Biochemist: A phenylalanine on one of the target's strands sits in the middle of this site. What are we working with?

Structural biologist: The target is an Hcp1 family type VI secretion system effector from Erwiniaceae, and the binder is an 83-residue minibinder. Every structure and outcome here is predicted, and none is measured.

Biochemist: The target's sequence is: MSKDIFLRVDGITGESKDARHPGWIQVESFGWGATQPSAIEVGSGGGAGEVKFRDLTVNAFIDKATPNLLRYVSNGKHINSVELSSCKAGGEQLEYFKINLKQVMVTDVVFNGATGQDLFGVTYCFRAAEVSNHYFEQTTEGARGAEFSSGWSIKENKEL

The starting binder is: DKVRARILPNGEVEVEVDSEITPEEIEEAAEETAEEIVKQGPESYSLKPVKFDSDDEEVALKTLRFMKLVMKKVKKLFKKLKQ

A model of the two together, with the target as the first chain:
């Protein structure tokens, strides 16, 4: 049960040889989400708060993209866009979920080890001014079906 | 020092590498860091670069070399402990 997850970072080349994602970064797993502060803060005079988006956290393996991402975290350089593409495994590798980030900073590059681990891992974290996500249904024949999406300008605190 | 490595109780290691560090100094620092990680005995650890004051490609590459050497040495030391 393999996962086909790829990350594109503008200006940075990875090592993917996937036919649909040549030069992307191969991703092992990712974490992303949003939180609306809860009503538990009602006693402090607030209702529902401003939506908070988590940084996109990507777990990958050290490759040729790694030194460039290290430089970006140190110099604070903005990246025009970052795209994470999650595809179903198999011959066609149809994309079923996509995250787009605009006006992005690399906030962390962390190297991970564990006992018994054969490959050396790395975690990249990205913070963006705009985010969007897209889900694609698949037909019973395995083709791309309907798309469902939403987007948010974090800088302007409004729906896109 | 040309490498500053601060090992936290949770297995996180904060790392700063100077641009003037030599390969021999990287090797020595990586050995010391790996031995300390193994002495603390965590099942997992992470290395986090901190306080880069340059977008110098050379600093990034030396930092990567240090990180990879630490991870290799930790793996080797744990393998010996299981014998």
């Amino acid at each position: 049960m393999s996962k086909d997850i790829f990350l594109r970072v503008d200006g940075i080349t990875g090592e993917s040889k996937d036919a649909r994602h040549p030069g992307w970064i191969q991703v092992e797993s990712f974490g992303w989400g949003a939180t609306q502060p809860s009503a538990i803060e009602v006693g402090s005079g607030g209702g529902a708060g401003e939506v908070k988006f988590r940084d996109l956290t990507v777990n990958a393996f050290i490759d040729k993209a790694t030194p460039n991402l290290l430089r970006y975290v140190s110099n604070g350089k903005h990246i025009n866009s970052v795209e994470l593409s999650s595809c179903k495994a198999g011959g066609e590798q149809l994309e079923y979920f996509k995250i787009n980030l605009k006006q992005v900073m690399v906030t962390d590059v962390v190297f991970n080890g564990a006992t018994g681990q054969d490959l050396f891992g790395v975690t990249y974290c990205f913070r963006a001014a705009e985010v969007s996500n897209h889900y694609f249904e698949q037909t019973t024949e395995g083709a791309r079906g309907a798309e469902f999406s939403s987007g948010w300008s974090i800088k302007e605190n409004k729906e896109l | 020092d040309k490498v500053r490595a601060r090992i936290l109780p949770n297995g996180e290691v904060e790392v700063e590498v100077d641009s003037e560090i030599t390969p021999e100094e990287i090797e020595e620092a990586a050995e010391e860091t790996a031995e300390e990680i193994v002495k603390q005995g965590p099942e997992s650890y992470s290395l986090k670069p901190v306080k880069f004051d340059s977008d110098d490609e050379e600093v990034a590459l030396k930092t990567l070399r240090f990180m990879k050497l630490v991870m290799k040495k930790v793996k080797k030391l744990f393998k010996k402990l299981k014998q």

What does S46T + D56S do?

Structural biologist: By the model, it is more likely to bind, and it becomes the current lead. Binder Ser46 only grazed target Val110, Phe111 and Asn112, whereas Thr46 settles against Val110. Position 56 stays marginal. Threonine's branching suits strands and may help, though neither substitution is tried alone.

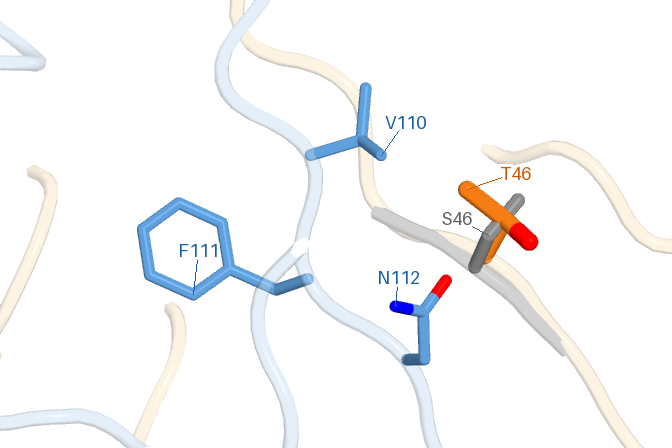
S46T beside target Val110, Phe111 and Asn112, with the old side chain gray, the new one orange and target residues blue. Each close-up shows one of several predicted models, with close polar atoms joined by dashes; some don't hold up in repeat predictions, and the text doesn't count them.

Biochemist: And P49M + K68N + M71F?

Structural biologist: Binding is predicted to be less likely. Binder Met49 keeps proline's contact with target Leu70 but loses Phe111. Binder Phe71 also leaves Phe111, touching target Gly113, Leu119 and Phe120, while Asn68 gives up target Ile62. Uncovering that hydrophobic patch plausibly costs the design.

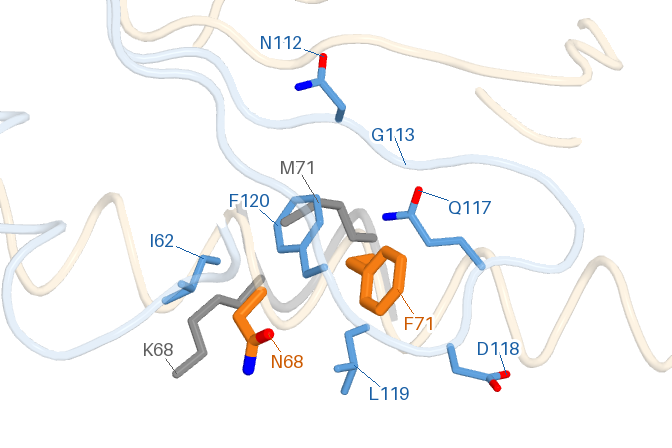
M71F and K68N among target Ile62, Asn112, Gly113 and Gln117 through Phe120.

Biochemist: What about E43R + L47R?

Structural biologist: That is far less likely to bind, and the model cannot place it reliably. In the current lead, binder Glu43 and Leu47 form backbone hydrogen bonds with target Thr115 and Phe111, pairing strand with strand. Arginine has the same backbone, so I suspect its charge or length.

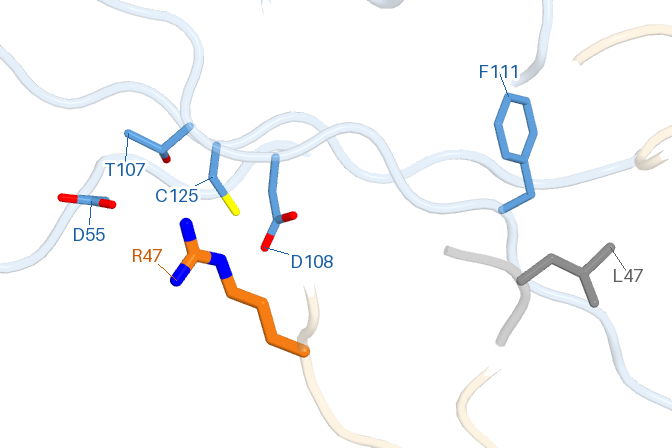
L47R laid onto the earlier design's pose, near target Asp55, Thr107, Asp108, Phe111 and Cys125.

Biochemist: How does Y45A + L64Q fare?

Structural biologist: The model rates it much less likely to bind, with no dependable placement. Binder Tyr45 lay over target Gly113, and Leu64 nestled among target Ile62, Pro67 and Phe111. Alanine removes the ring and glutamine puts a polar group in a greasy spot; either could be responsible.

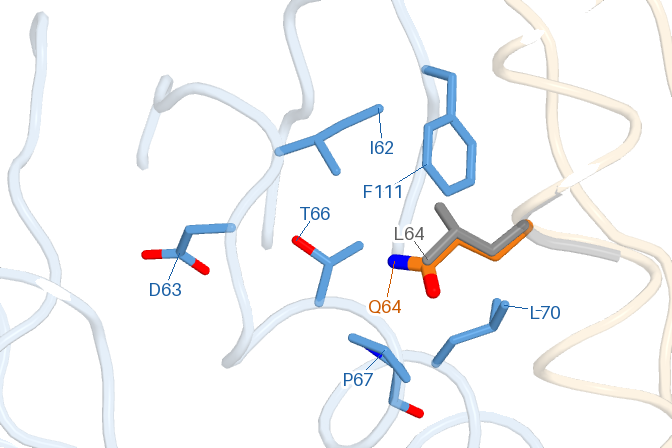
L64Q laid onto the earlier design's pose, near target Ile62, Asp63, Thr66, Pro67, Leu70 and Phe111.

Biochemist: Next is L47Y + E57Y + K75D.

Structural biologist: Predicted binding becomes far less likely, and the docking is uncertain. Binder Lys75 formed a salt bridge with target Asp118, which aspartate would probably repel. Tyrosine also adds bulk at binder position 47, opposite target Phe111. Binder Glu57 had only brushed target Arg71.

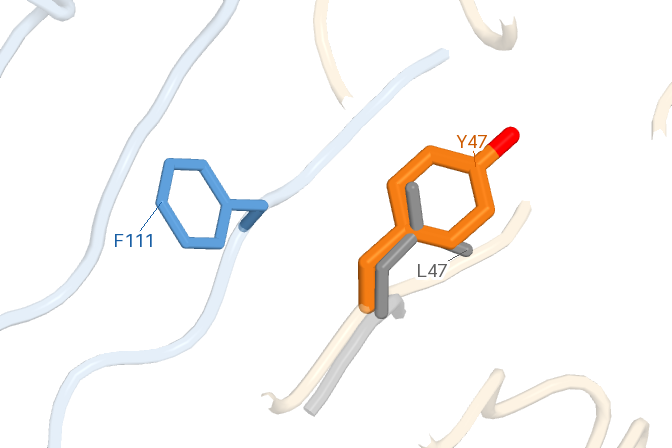
L47Y beside target Phe111.

Biochemist: What happens with E43Q + Y45Q?

Structural biologist: It is much less likely to bind, by the model, and finds no convincing position. Both binder residues made backbone hydrogen bonds, to target Thr115 and Gly113. Glycine has no side chain, leaving room for a flat ring that glutamine may replace poorly.

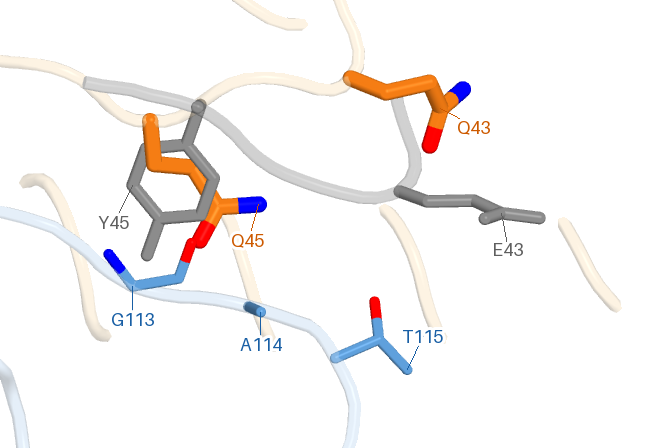
Y45Q and E43Q beside target Gly113, Ala114 and Thr115.

Biochemist: And S44N + M67F?

Structural biologist: The model finds this far less likely to bind, with no trustworthy arrangement. Binder Ser44 rested against target Ala114, and Met67 against Phe111. Asparagine is often unfavorable in strands, and a rigid ring may not fit where flexible methionine did.

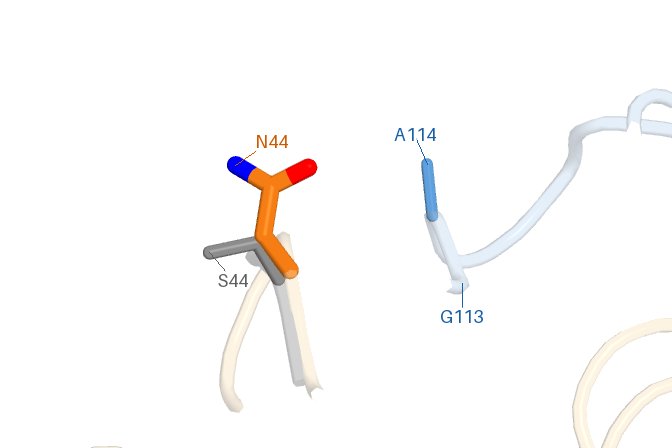
S44N beside target Gly113 and Ala114.

Biochemist: What of R4K + F52M + K72E?

Structural biologist: This is predicted to be more likely to bind, and becomes the current lead. Binder Met52 retains the contacts with target Leu70 and Ser74, Glu72 still leans on target Phe120, and Lys4 stays off the interface. Binder Ala60 picks up target Arg71, but these contacts don't clearly explain the gain.

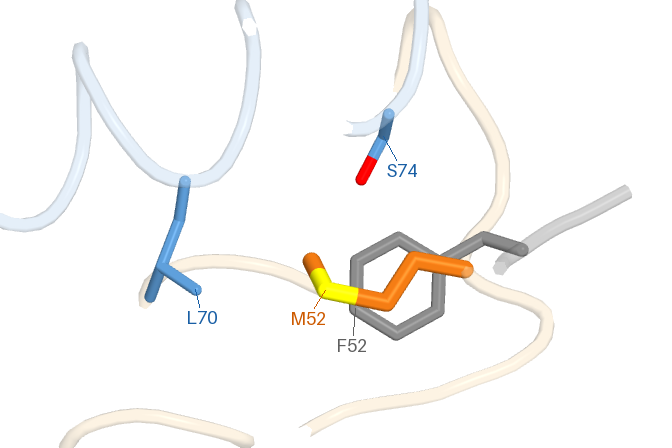
F52M beside target Leu70 and Ser74.

Biochemist: Then L47R + S54R + K75F?

Structural biologist: Far less likely to bind, says the model, which cannot settle on a complex. Binder Ser54 touched target Asn75, and Lys75 donated a hydrogen bond to the backbone of target Gln117, which phenylalanine's side chain cannot do. Arginine at binder position 47 is again a suspect.

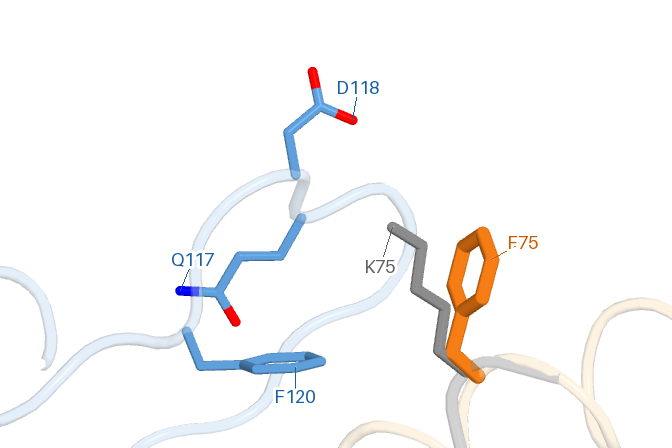
K75F laid onto the earlier design's pose, near target Gln117, Asp118 and Phe120.

Biochemist: How about Y45F + A60F?

Structural biologist: It comes out much less likely to bind, and its predicted placement is unreliable. Binder Ala60 sat against target Leu70 and Arg71, where a ring could crowd the helix. Binder Phe45 loses only a hydroxyl, so I suspect position 60 more, without ruling out 45.

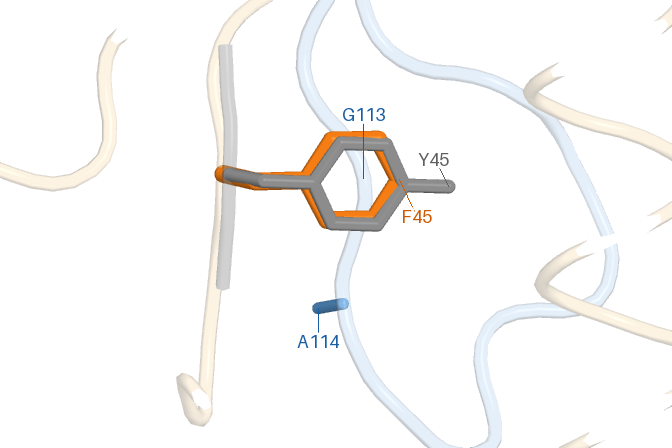
Y45F beside target Gly113 and Ala114.

Biochemist: And Y45Q + E57D + E72D?

Structural biologist: By the model, binding is far less likely, with no credible docking. The binder again loses its ring over target Gly113. Binder Glu57 and Glu72 reached target Arg71 and Phe120; aspartate is shorter and less comfortable in a helix, which may also matter.

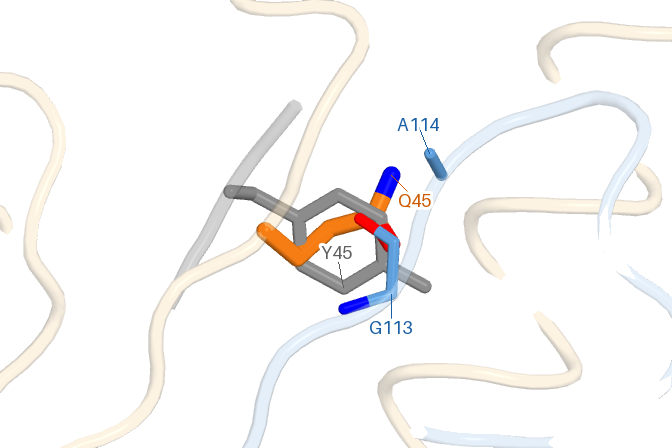
Y45Q beside target Gly113 and Ala114.

Biochemist: What does L47I + K68P + E72Q give?

Structural biologist: A design predicted to be far less likely to bind, with its position unresolved. Binder Lys68 lay against target Ile62, and proline there probably disrupts the binder's helix. That obscures whether the milder substitutions, opposite target Phe111 and Phe120, are tolerated.

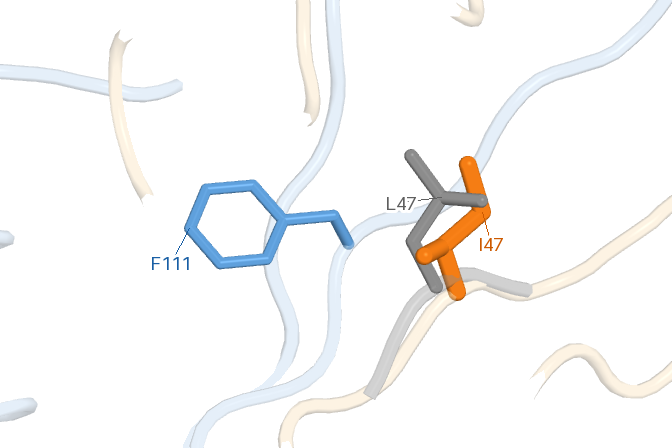
L47I beside target Phe111.

Biochemist: What about Y45L + M52H + M71D?

Structural biologist: The model makes it much less likely to bind and offers no firm placement. Binder Met71 contacted target Phe111 and Phe120, an unpromising setting for aspartate's charge. The binder also loses its ring over target Gly113 and gains a more polar neighbor for target Leu70.

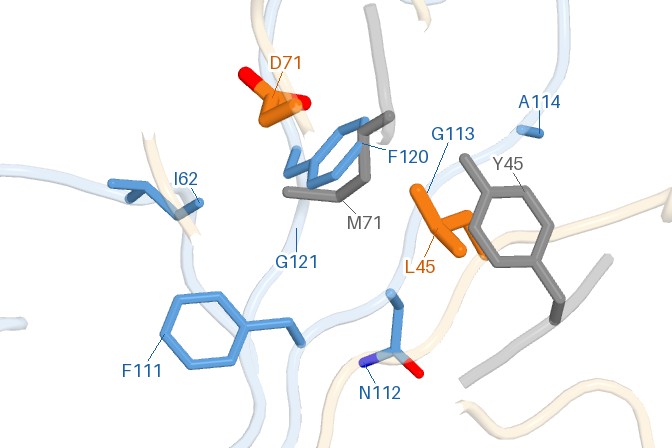
Y45L and M71D among target Ile62, Phe111 through Ala114, Phe120 and Gly121.

Biochemist: And Y45W + K68R?

Structural biologist: It is less likely to bind, by the model, though it still docks. Binder Trp45 keeps the backbone bond to target Gly113 and spreads onto Ala114 and Thr115, while Arg68 only skims target Ile62, where lysine sat snugly. That loosening may be the cost, or tryptophan may fit less well despite touching more.

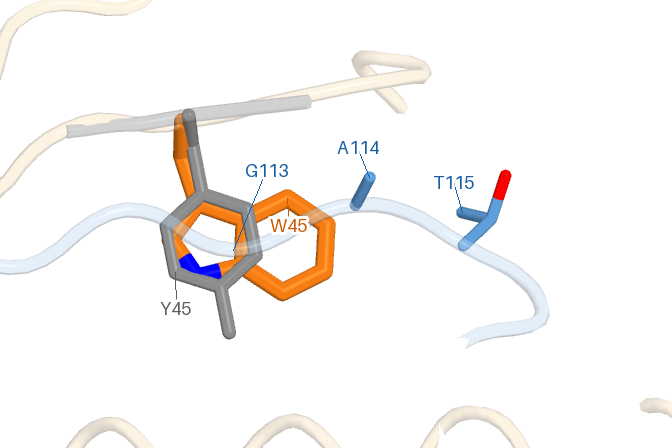
Y45W beside target Gly113, Ala114 and Thr115.

Biochemist: How does D18N + V59F fare?

Structural biologist: It is predicted to be far more likely to bind, and takes over as the current lead. Neither binder position holds a steady target contact, before or after. Elsewhere, binder Asp55 gains a backbone hydrogen bond to target Arg71, and Ala60 meets target Pro67. The effect looks indirect, perhaps through the binder's own packing.

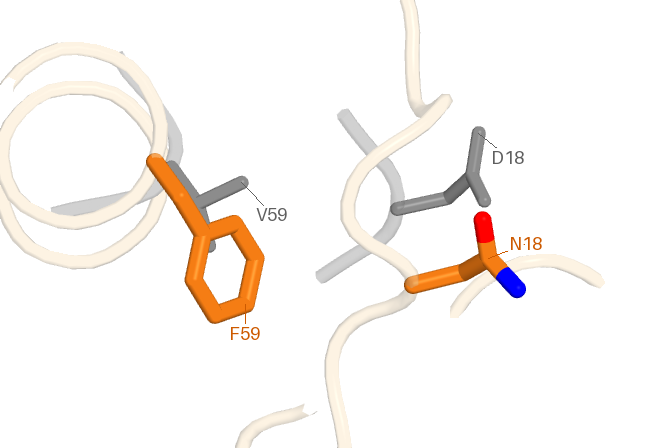
D18N and V59F, with no target residue close enough to be drawn.

Biochemist: And T63V + K82N?

Structural biologist: This is about equally likely to bind, by the model, so the current lead stays. Binder Val63 meets target Leu70 as the similarly shaped threonine did, and Asn82 loses only a glancing contact with target Thr115.

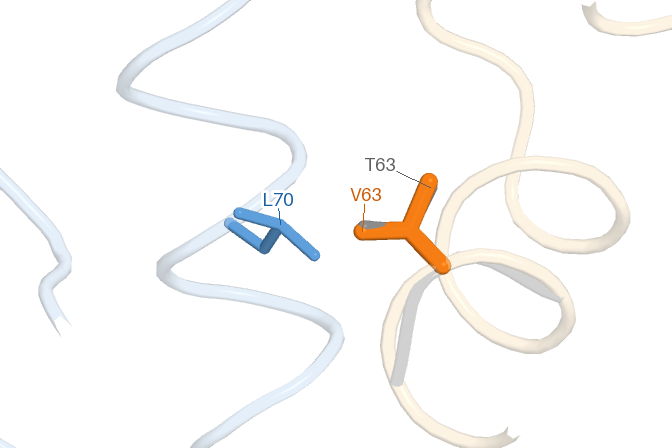
T63V beside target Leu70.

Biochemist: Which design comes out best overall?

Structural biologist: The one carrying R4K + D18N + S46T + F52M + D56S + V59F + K72E. It has a confidently modelled interface and is predicted to be far more likely to bind than the start.

Its sequence is: DKVKARILPNGEVEVEVNSEITPEEIEEAAEETAEEIVKQGPESYTLKPVKMDSDSEEFALKTLRFMKLVMEKVKKLFKKLKQ

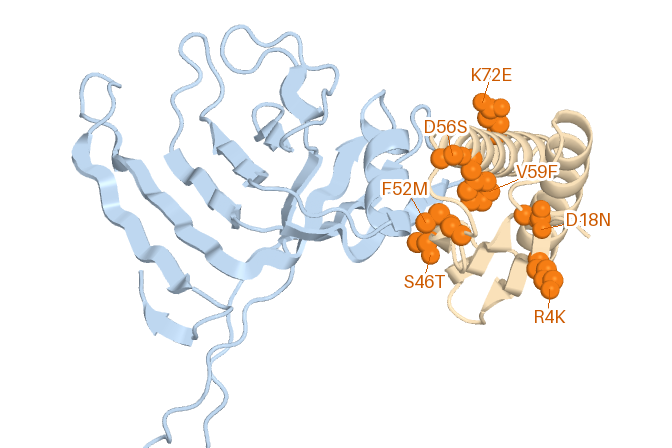
The final complex, target pale blue and binder pale orange, with side chains that differ from the start as orange spheres.

Biochemist: So what does this target want from a binder?

Structural biologist: The predictions favor a paired strand with a helix alongside. Binder Glu43, Tyr45 and Leu47 bond through their backbones to target Thr115, Gly113 and Phe111, with tyrosine covering the glycine and Thr46 against target Val110. Hydrophobic binder Pro49, Leu64, Met67 and Met71 surround target Phe111. Nearby, binder Met52 covers target Leu70, a small Ala60 fits against target Pro67 and Arg71, and Lys68 lies along target Ile62. At the edges, binder Lys48 and Lys75 supply positive charge for target Asp108 and Asp118.

Substitutions always came in groups, so individual blame is inferred. Still, the predictions argue against polar groups at binder 64 and 71, bulk at 60 and 67, proline within the helix, and replacing Tyr45, Leu47 or Lys75. They also favor exploring positions off the interface, such as binder 18 and 59.